# Mutational analysis of a nanobody designed against an LptE family protein

The target was an LptE family protein from unclassified Flavobacteriales.

Target sequence: MKKFLYIPLILILSSCGFYTFSGASINADIKNIKIGYFINEAENFKANLDRDITQKLTDFIIEQTDLSVNSNNYEIEINGKIISYDISPISISSNDFANQNRLSISVNVDFKNYINEKENYNQNFTRYVDYKSDQNLEEIESELTDQILEEICVDIFNKTFVNW

Starting nanobody (numbered sequentially along the chain, like the target): QVQLVETGGGLVQAGGSLRLSCAASGNFSSLYKLGWFRQAPGKQRELVAAIIGDSLKIYADSVKGRFTISRDNTKGSVYLQMNSLKPEDTAVYYCAAKEDTEDDEPKSYWGRGTQVTVSS

Computed backbone of the complex, before any changes:
Amino acid sequence: MKKFLYIPLILILSSCGFYTFSGASINADIKNIKIGYFINEAENFKANLDRDITQKLTDFIIEQTDLSVNSNNYEIEINGKIISYDISPISISSNDFANQNRLSISVNVDFKNYINEKENYNQNFTRYVDYKSDQNLEEIESELTDQILEEICVDIFNKTFVNW
Amino acid sequence: QVQLVETGGGLVQAGGSLRLSCAASGNFSSLYKLGWFRQAPGKQRELVAAIIGDSLKIYADSVKGRFTISRDNTKGSVYLQMNSLKPEDTAVYYCAAKEDTEDDEPKSYWGRGTQVTVSS
């Protein structure tokens, strides 16, 4: 008889404890971020693009915020994938028709804020650079992709933390 | 509704310091993002510093190590301590805030700005 009375009481106390912990803060405490390794899904594969954007984004966040990167305990999470890597001819002027190419990179980013779900987004980010069609892409590709990925990381950071 | 009022701007020599203050009227505890933006003539408005939630601080690369953002929940205020000022810091500085509200579209608030001028 008394054993059954204690079991229900213990359960009620446990529920109150959970409620107290979850209701303690009006302003969320965001200390940790998970940054998922970017998945390269582009048809035109380029080596190390996934590593490079993951590292650039991680470095940018560490330098600009006081967040800690933590895959096991986090309040916010970024996952991304490279969805296109494209080279297209472009026209700039009538004198230089089809004289330049555009290298374009697009990524998809899924951001989760587990403290404030209204901050969640899923968005594509696209940047490009134009180069002369007589340039050897193999010689300049690393410089062009480095520039594009840096610009994409700035756009991701601004969307995630700066756009108000 | 929340209104934001900036004070503490002015003229200062390079290497000097200023402290900007932003007083919020209304429900300060509902504000999820608090921050400072600046706009120099002919340039776009840019983030200077922000506090997101209780403790997450963000600084633009150009001001990191020189500027410090803080909040006082008792006074309903946010501050920007600006040290080692450079002529490049010359701008109108805006206080900004964003609500954490149950509404689908959380509101953002902007102050009218305060001029900071750093002479060389």

All structures and effects described here were computed, and none was confirmed by experiment.

## 1. S29L+D54E+S108T

With S29L+D54E+S108T, the nanobody was predicted to hold the target more tightly. In CDR2, Asp54 had rested against target Asn27, and the longer Glu54 reached Asp29 as well. In CDR1, Leu29 grazed target Ile26 where serine had grazed Asn27, while position 108 in CDR3 stayed at the margin of target Trp164.

Fuller coverage of the target loop from Ile26 to Asp29 may have helped, although it brought two acidic side chains together. No mutation could be credited individually, and all three were carried forward as the parent, the best design so far.

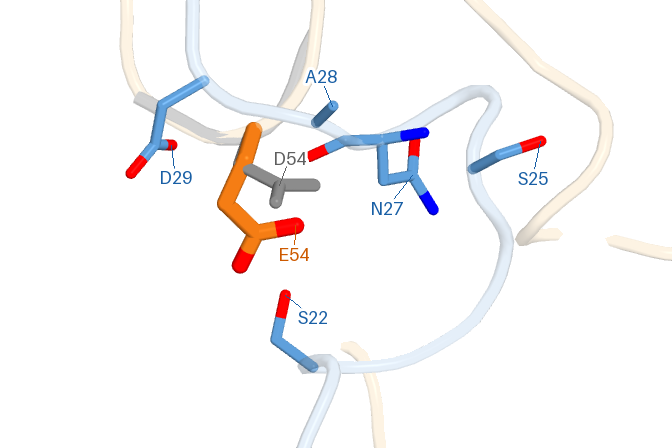
D54E beside target Ser25, Asn27, Ala28 and Asp29, with the old side chain in gray, the new one in orange and target residues in blue. Dashes in these pictures mark polar contacts in a single prediction; the text follows the consensus of the predictions, so the two can differ.

## 2. I58V

The model suggested that I58V enhanced recognition of the target. This CDR2 residue lay against target Thr65 and the helical residues Phe157 and Phe161, and valine kept the same partners despite being one carbon smaller. Nearby, binder Leu56 regained contact with Phe161, and the backbone of framework Asp61 recovered a hydrogen bond to target Gln64. The smaller hydrophobic side chain may have let this stretch of the nanobody settle more closely. Val58 was retained.

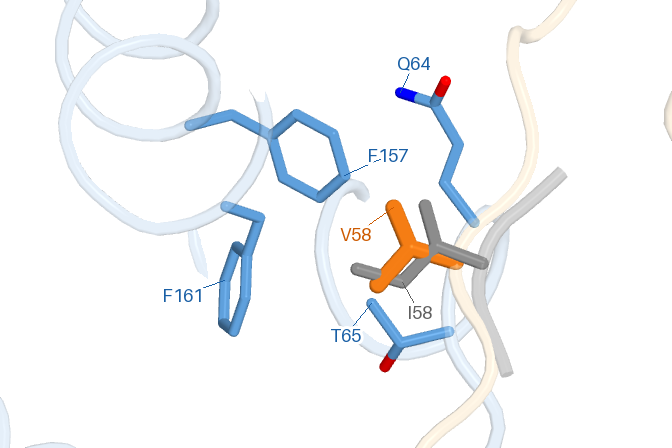
I58V among target Gln64, Thr65, Phe157 and Phe161.

## 3. L31H+Y32A+L56K

L31H+Y32A+L56K probably impaired binding severely, and the nanobody was modelled in a different pose. In CDR1, Tyr32 had hydrogen-bonded to target Asn113 and lain against Ile30, Asn116 and Glu119, while Leu31 had brushed Asn27. Neither Ala32 nor His31 kept a consistent contact.

In CDR2, Leu56 had occupied a hydrophobic patch formed by target Ile30, Leu67 and Phe161, whereas Lys56 only skimmed Gly23 and Ser25. Removing the aromatic ring or introducing a charge at this patch could each explain the shift. The parent was kept.

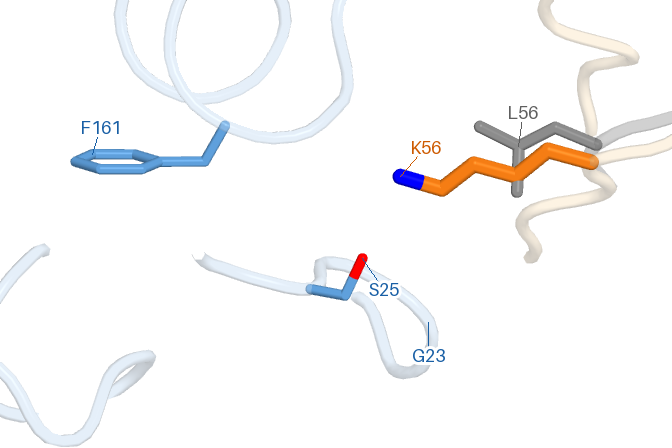
L56K with target Gly23, Ser25 and Phe161, the parent overlaid on the variant's pose.

## 4. T101S

With T101S, the target was expected to be held about as tightly as before. Thr101, in CDR3, had hydrogen-bonded through its backbone to target Lys118, and Ser101 made only a glancing contact with that residue. Neither the bond nor the threonine methyl group appeared to contribute much. The mutation was not adopted.

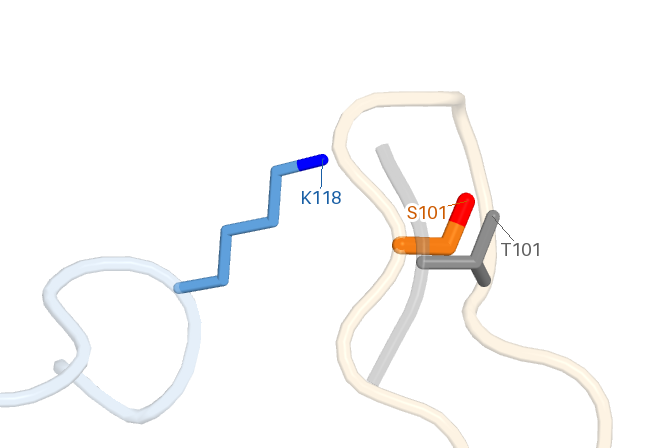
T101S next to target Lys118.

## 5. K98F

According to the model, K98F enhanced recognition of the target. Lys98, in CDR3, had formed a salt bridge with target Glu119 in the starting design, but in the parent it merely brushed Trp164. Phe98 lay against this C-terminal tryptophan, and an aromatic ring plausibly covered the indole better than a flexible, charged chain.

CDR1 also engaged more fully: Phe28 met target Ile26, Leu31 formed a backbone-to-backbone hydrogen bond with it, and Tyr32 reached Ala24. In exchange, binder Ile52 and Leu56 lost their packing against target Phe161, and Ser55 lost its hydrogen bond to Asp29. The gain may therefore have reflected this wider rearrangement as well as the ring itself. Phe98 was carried forward.

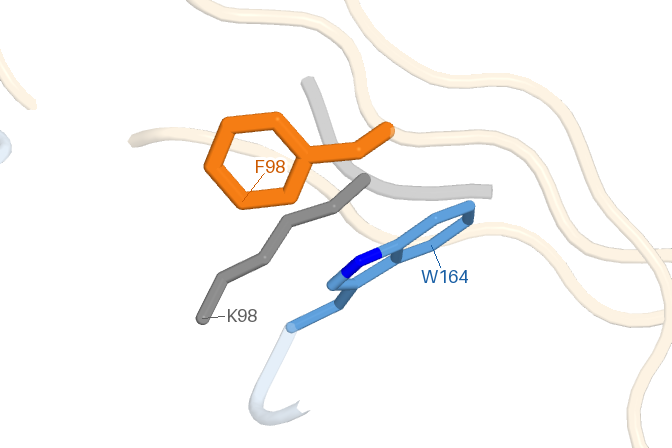
K98F next to target Trp164.

## 6. V58F

V58F was predicted to impair binding severely. Val58 had fitted against target Thr65, Phe157 and Phe161. Phe58 kept Phe157 but traded the others for Gln64 and Val162. Binder Ile52 and Leu56 returned to Phe161, and Lys33 hydrogen-bonded to the backbone of target Asn163, but the recently gained CDR1 contacts with Ile26 and Ala24 disappeared.

Together with I58V, this suggested a site with limited room, where valine suited better than isoleucine and a ring displaced the nanobody. Val58 remained.

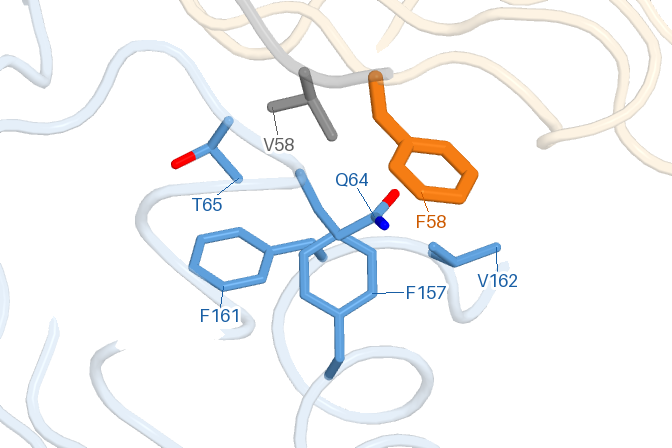
V58F among target Gln64, Thr65, Phe157, Phe161 and Val162.

## 7. F28Y

Had F28Y been adopted, the predicted hold on the target would have been about the same. Both rings at this CDR1 position rested against target Ile26, and the added hydroxyl found no target partner. Framework Arg71 gained a hydrogen bond to the Ile26 backbone without evident benefit. The position appeared to accept either aromatic residue, and Phe28 was kept.

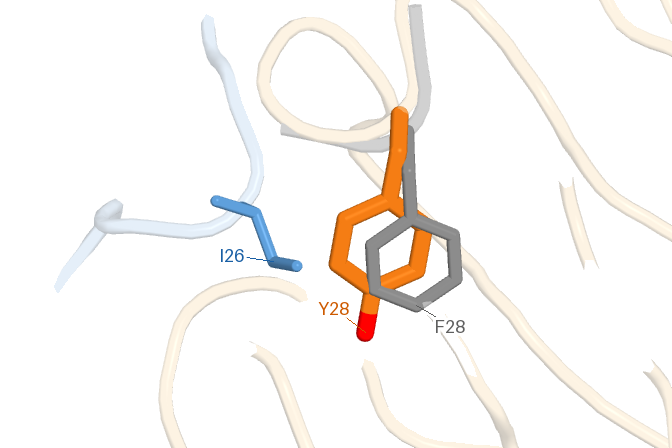
F28Y next to target Ile26.

## 8. L34Y+I52E+K57E

The model suggested that L34Y+I52E+K57E greatly hindered recognition, and it gave no reliable placement for the variant. In the parent, Leu34 in CDR1 had lightly touched target Trp164, and Ile52 in CDR2 had bordered Ala28, Ile30 and Phe161. Lys57 had hydrogen-bonded through its backbone to target Asp66.

Glu52 would have put a charge beside hydrophobic residues, Glu57 might have repelled Asp66, and the bulkier Tyr34 could have disturbed the nanobody's own core. These possibilities could not be separated, and the parent was unchanged.

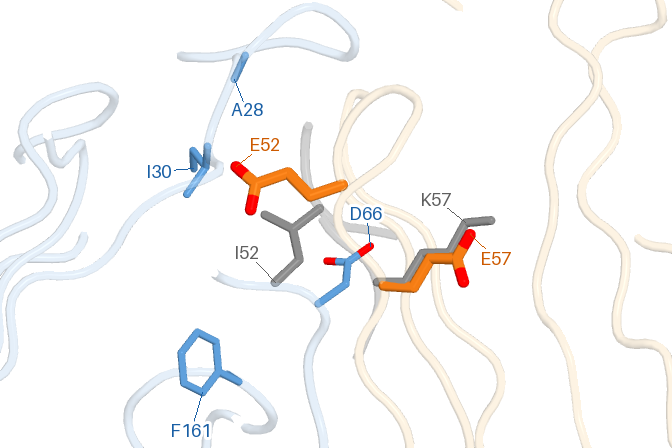
K57E and I52E with target Ala28, Ile30, Asp66 and Phe161, the variant overlaid on the parent's pose.

## 9. L29R+L31F+L56V

L29R+L31F+L56V probably caused a large loss of binding, as the predicted complex was too uncertain to interpret. In the parent, Leu29 had lain against target Ile26, Leu31 had bonded to its backbone, and Leu56 had contacted Ile30 and Leu67. Arginine was a poor chemical match for Ile26, and the shorter valine may not have reached its partners, but no single cause was established. All three leucines were retained.

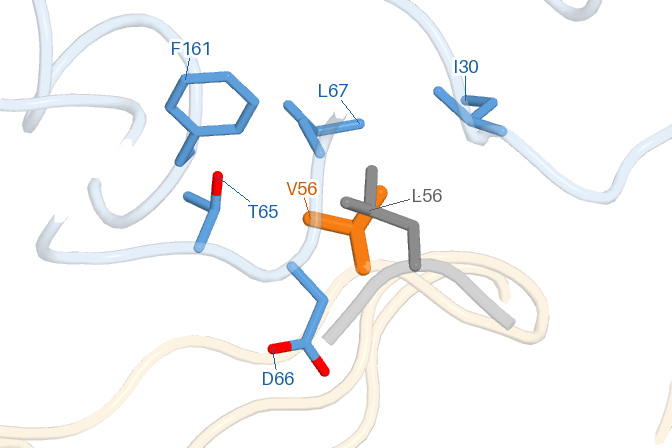
L56V with target Ile30, Thr65, Asp66, Leu67 and Phe161.

## 10. L56D

With L56D, the target was predicted to be held far more weakly, and no dependable binding mode emerged. This variant isolated position 56. A short, charged side chain replaced the leucine that had nestled against target Ile30 and Leu67, probably removing hydrophobic contact and imposing a cost for burying a carboxylate near target Asp66. Leu56 was kept.

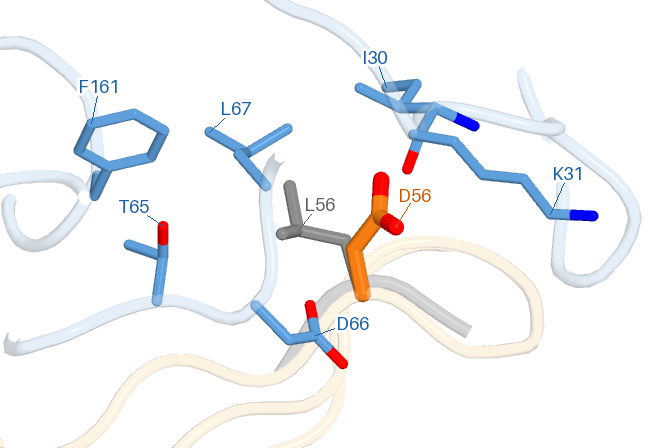
L56D with target Ile30, Lys31, Asp66, Leu67 and Phe161, the variant overlaid on the parent's pose.

## 11. G53Y+A96L+T101V

In the model, G53Y+A96L+T101V strongly hindered recognition of the target. Gly53, in CDR2, had sat just within reach of target Ser25, Ile26 and Ala28, whereas Tyr53 extended to Ile30 and Ile115. Binder Glu54 and Ser55 formed backbone hydrogen bonds to target Asp29, but CDR1 contacts with Ile26 and Ala24 were lost.

In CDR3, Leu96 still met target Trp164 and Val101 kept the backbone bond to Lys118. The contact changes thus pointed toward position 53, although crowding by Leu96 could not be excluded. The parent stood.

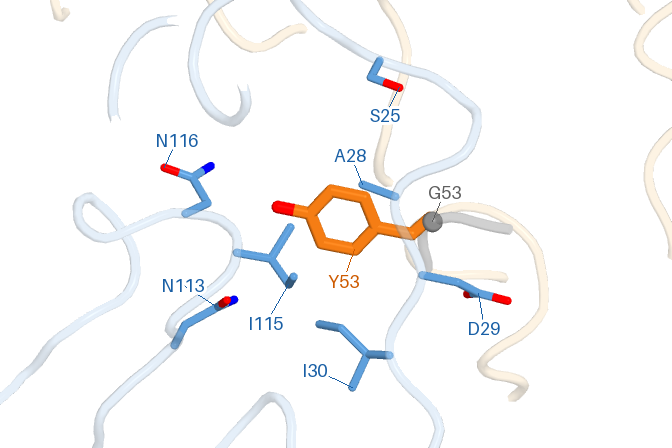
G53Y with target Ser25, Ala28, Asp29, Ile30 and Ile115.

## 12. L31W+K33R+G35L

L31W+K33R+G35L probably weakened binding greatly, with the nanobody predicted to dock differently. All three mutations enlarged CDR1 residues. Leu31 had bonded to the backbone of target Ile26, but Trp31 had no stable partner. Lys33 had formed a salt bridge with target Glu119 and lain against Trp164, while Arg33 instead hydrogen-bonded to Asn163 and the Val162 backbone.

Gly35 had bordered target Trp164, and Leu35 only grazed Asn158 and Val162. The added bulk may have closed the space that received the tryptophan. None of the mutations was kept.

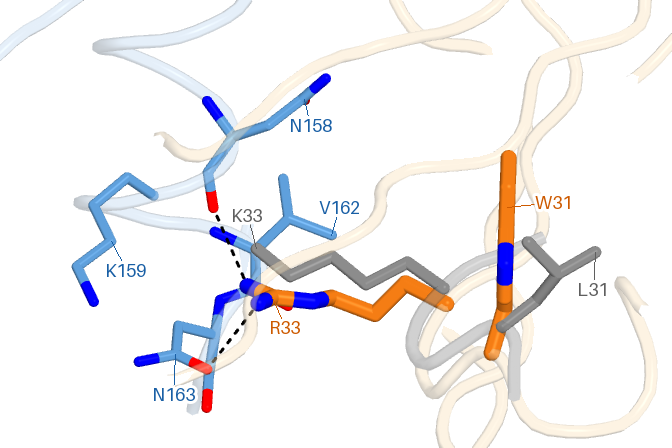
K33R and L31W with target Asn158, Lys159, Val162 and Asn163, the parent overlaid on the variant's pose.

## 13. L29R+L56R+D100Y

With L29R+L56R+D100Y, the computed hold on the target was far weaker, and the nanobody could not be positioned with confidence. Asp100, in CDR3, had formed a salt bridge with target Lys118, hydrogen-bonded to Asn116 and the Ala24 backbone, and touched Gly23. Tyrosine could not supply that charge.

The arginines replaced leucines that had faced target Ile26, Ile30 and Leu67. The result agreed with the earlier substitutions of Leu56, so the importance of Asp100 alone remained uncertain. The parent was retained.

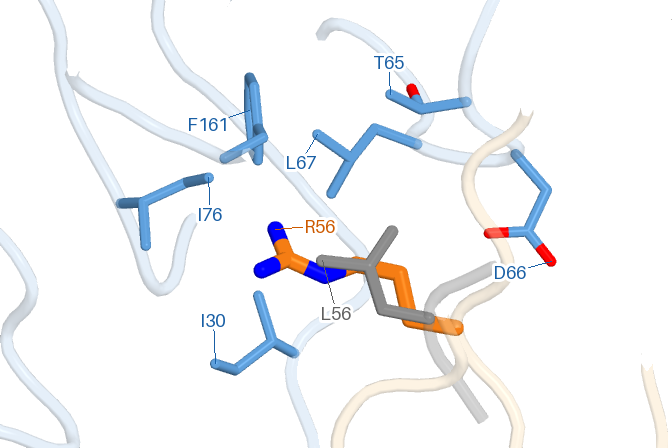
L56R with target Ile30, Asp66, Leu67, Ile76 and Phe161, the variant overlaid on the parent's pose.

## 14. G53I

The model suggested that G53I hindered recognition of the target. Like tyrosine, isoleucine reached target Ile30 and Ile115, where glycine had only skirted Ser25, Ile26 and Ala28. Binder Glu54 and Ser55 again gained hydrogen bonds to target Asp29, while Phe28, Leu29 and Leu31 lost their contacts with Ile26.

This single mutation supported the inference that a bulky side chain at position 53 pushed the target loop away from CDR1, costing more than the new contacts returned. Gly53 was kept.

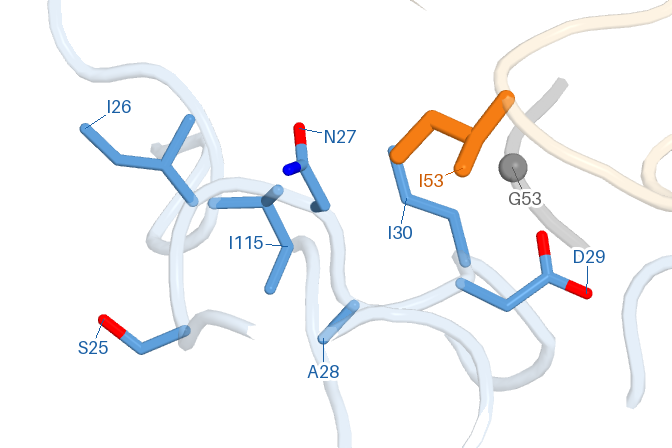
G53I with target Ser25, Ile26, Ala28, Asp29, Ile30 and Ile115.

## 15. Y59Q

Y59Q probably made little difference to predicted binding. Tyr59, in CDR2, had formed a backbone-to-backbone hydrogen bond with target Gln64. Gln59 preserved it and added some packing against Gln64, while binder Arg71 gained a hydrogen bond to the target Ile26 backbone. Because position 59 acted mainly through its main chain, the side chain seemed to matter little. Tyr59 remained.

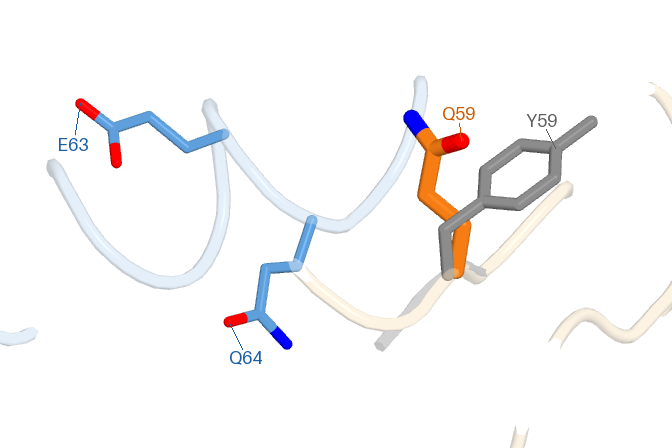
Y59Q beside target Glu63 and Gln64.

## Final design and target preferences

The best design came from variant 5 and carried S29L+D54E+I58V+K98F+S108T. It was predicted to bind far better than the starting nanobody, with a confidently modelled interface.

Final sequence: QVQLVETGGGLVQAGGSLRLSCAASGNFLSLYKLGWFRQAPGKQRELVAAIIGESLKVYADSVKGRFTISRDNTKGSVYLQMNSLKPEDTAVYYCAAFEDTEDDEPKTYWGRGTQVTVSS

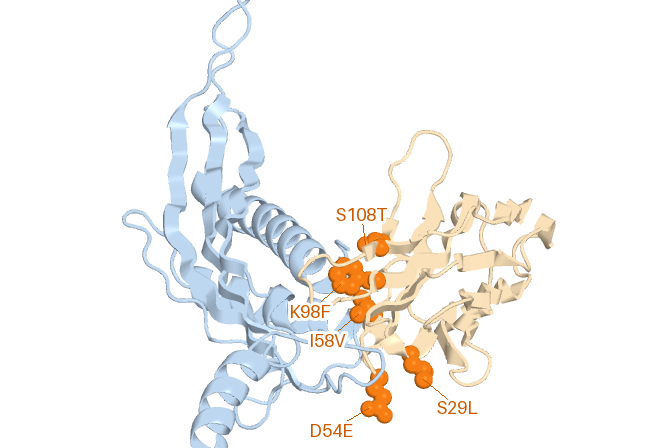
The final complex, with the target in pale blue, the nanobody in pale orange and side chains that differ from the start as orange spheres.

The predictions favored hydrophobic side chains of the appropriate size: leucine at binder position 56 against target Ile30 and Leu67, a compact valine at 58 against Thr65, Phe157 and Phe161, and phenylalanine at 98 against Trp164. They also favored glycine at 53, which apparently let Phe28, Leu29 and Leu31 engage target Ile26.

Polar contacts came from binder Tyr32 to target Asn113 and Glu119, Lys33 to Glu119, and Asp100 to Asn116 and Lys118. These residues appeared worth preserving, although none was changed alone. Binder positions 57 and 59 contributed backbone hydrogen bonds to target Asp66 and Gln64, and the single substitutions tried at 28, 59 and 101 were tolerated.

The predictions disfavored charge at position 56 and bulk at 53 or 58, even where the larger residue made new contacts. Less certainly, they disfavored enlarging several residues around Trp164 at once or introducing acidic side chains at 52 and 57.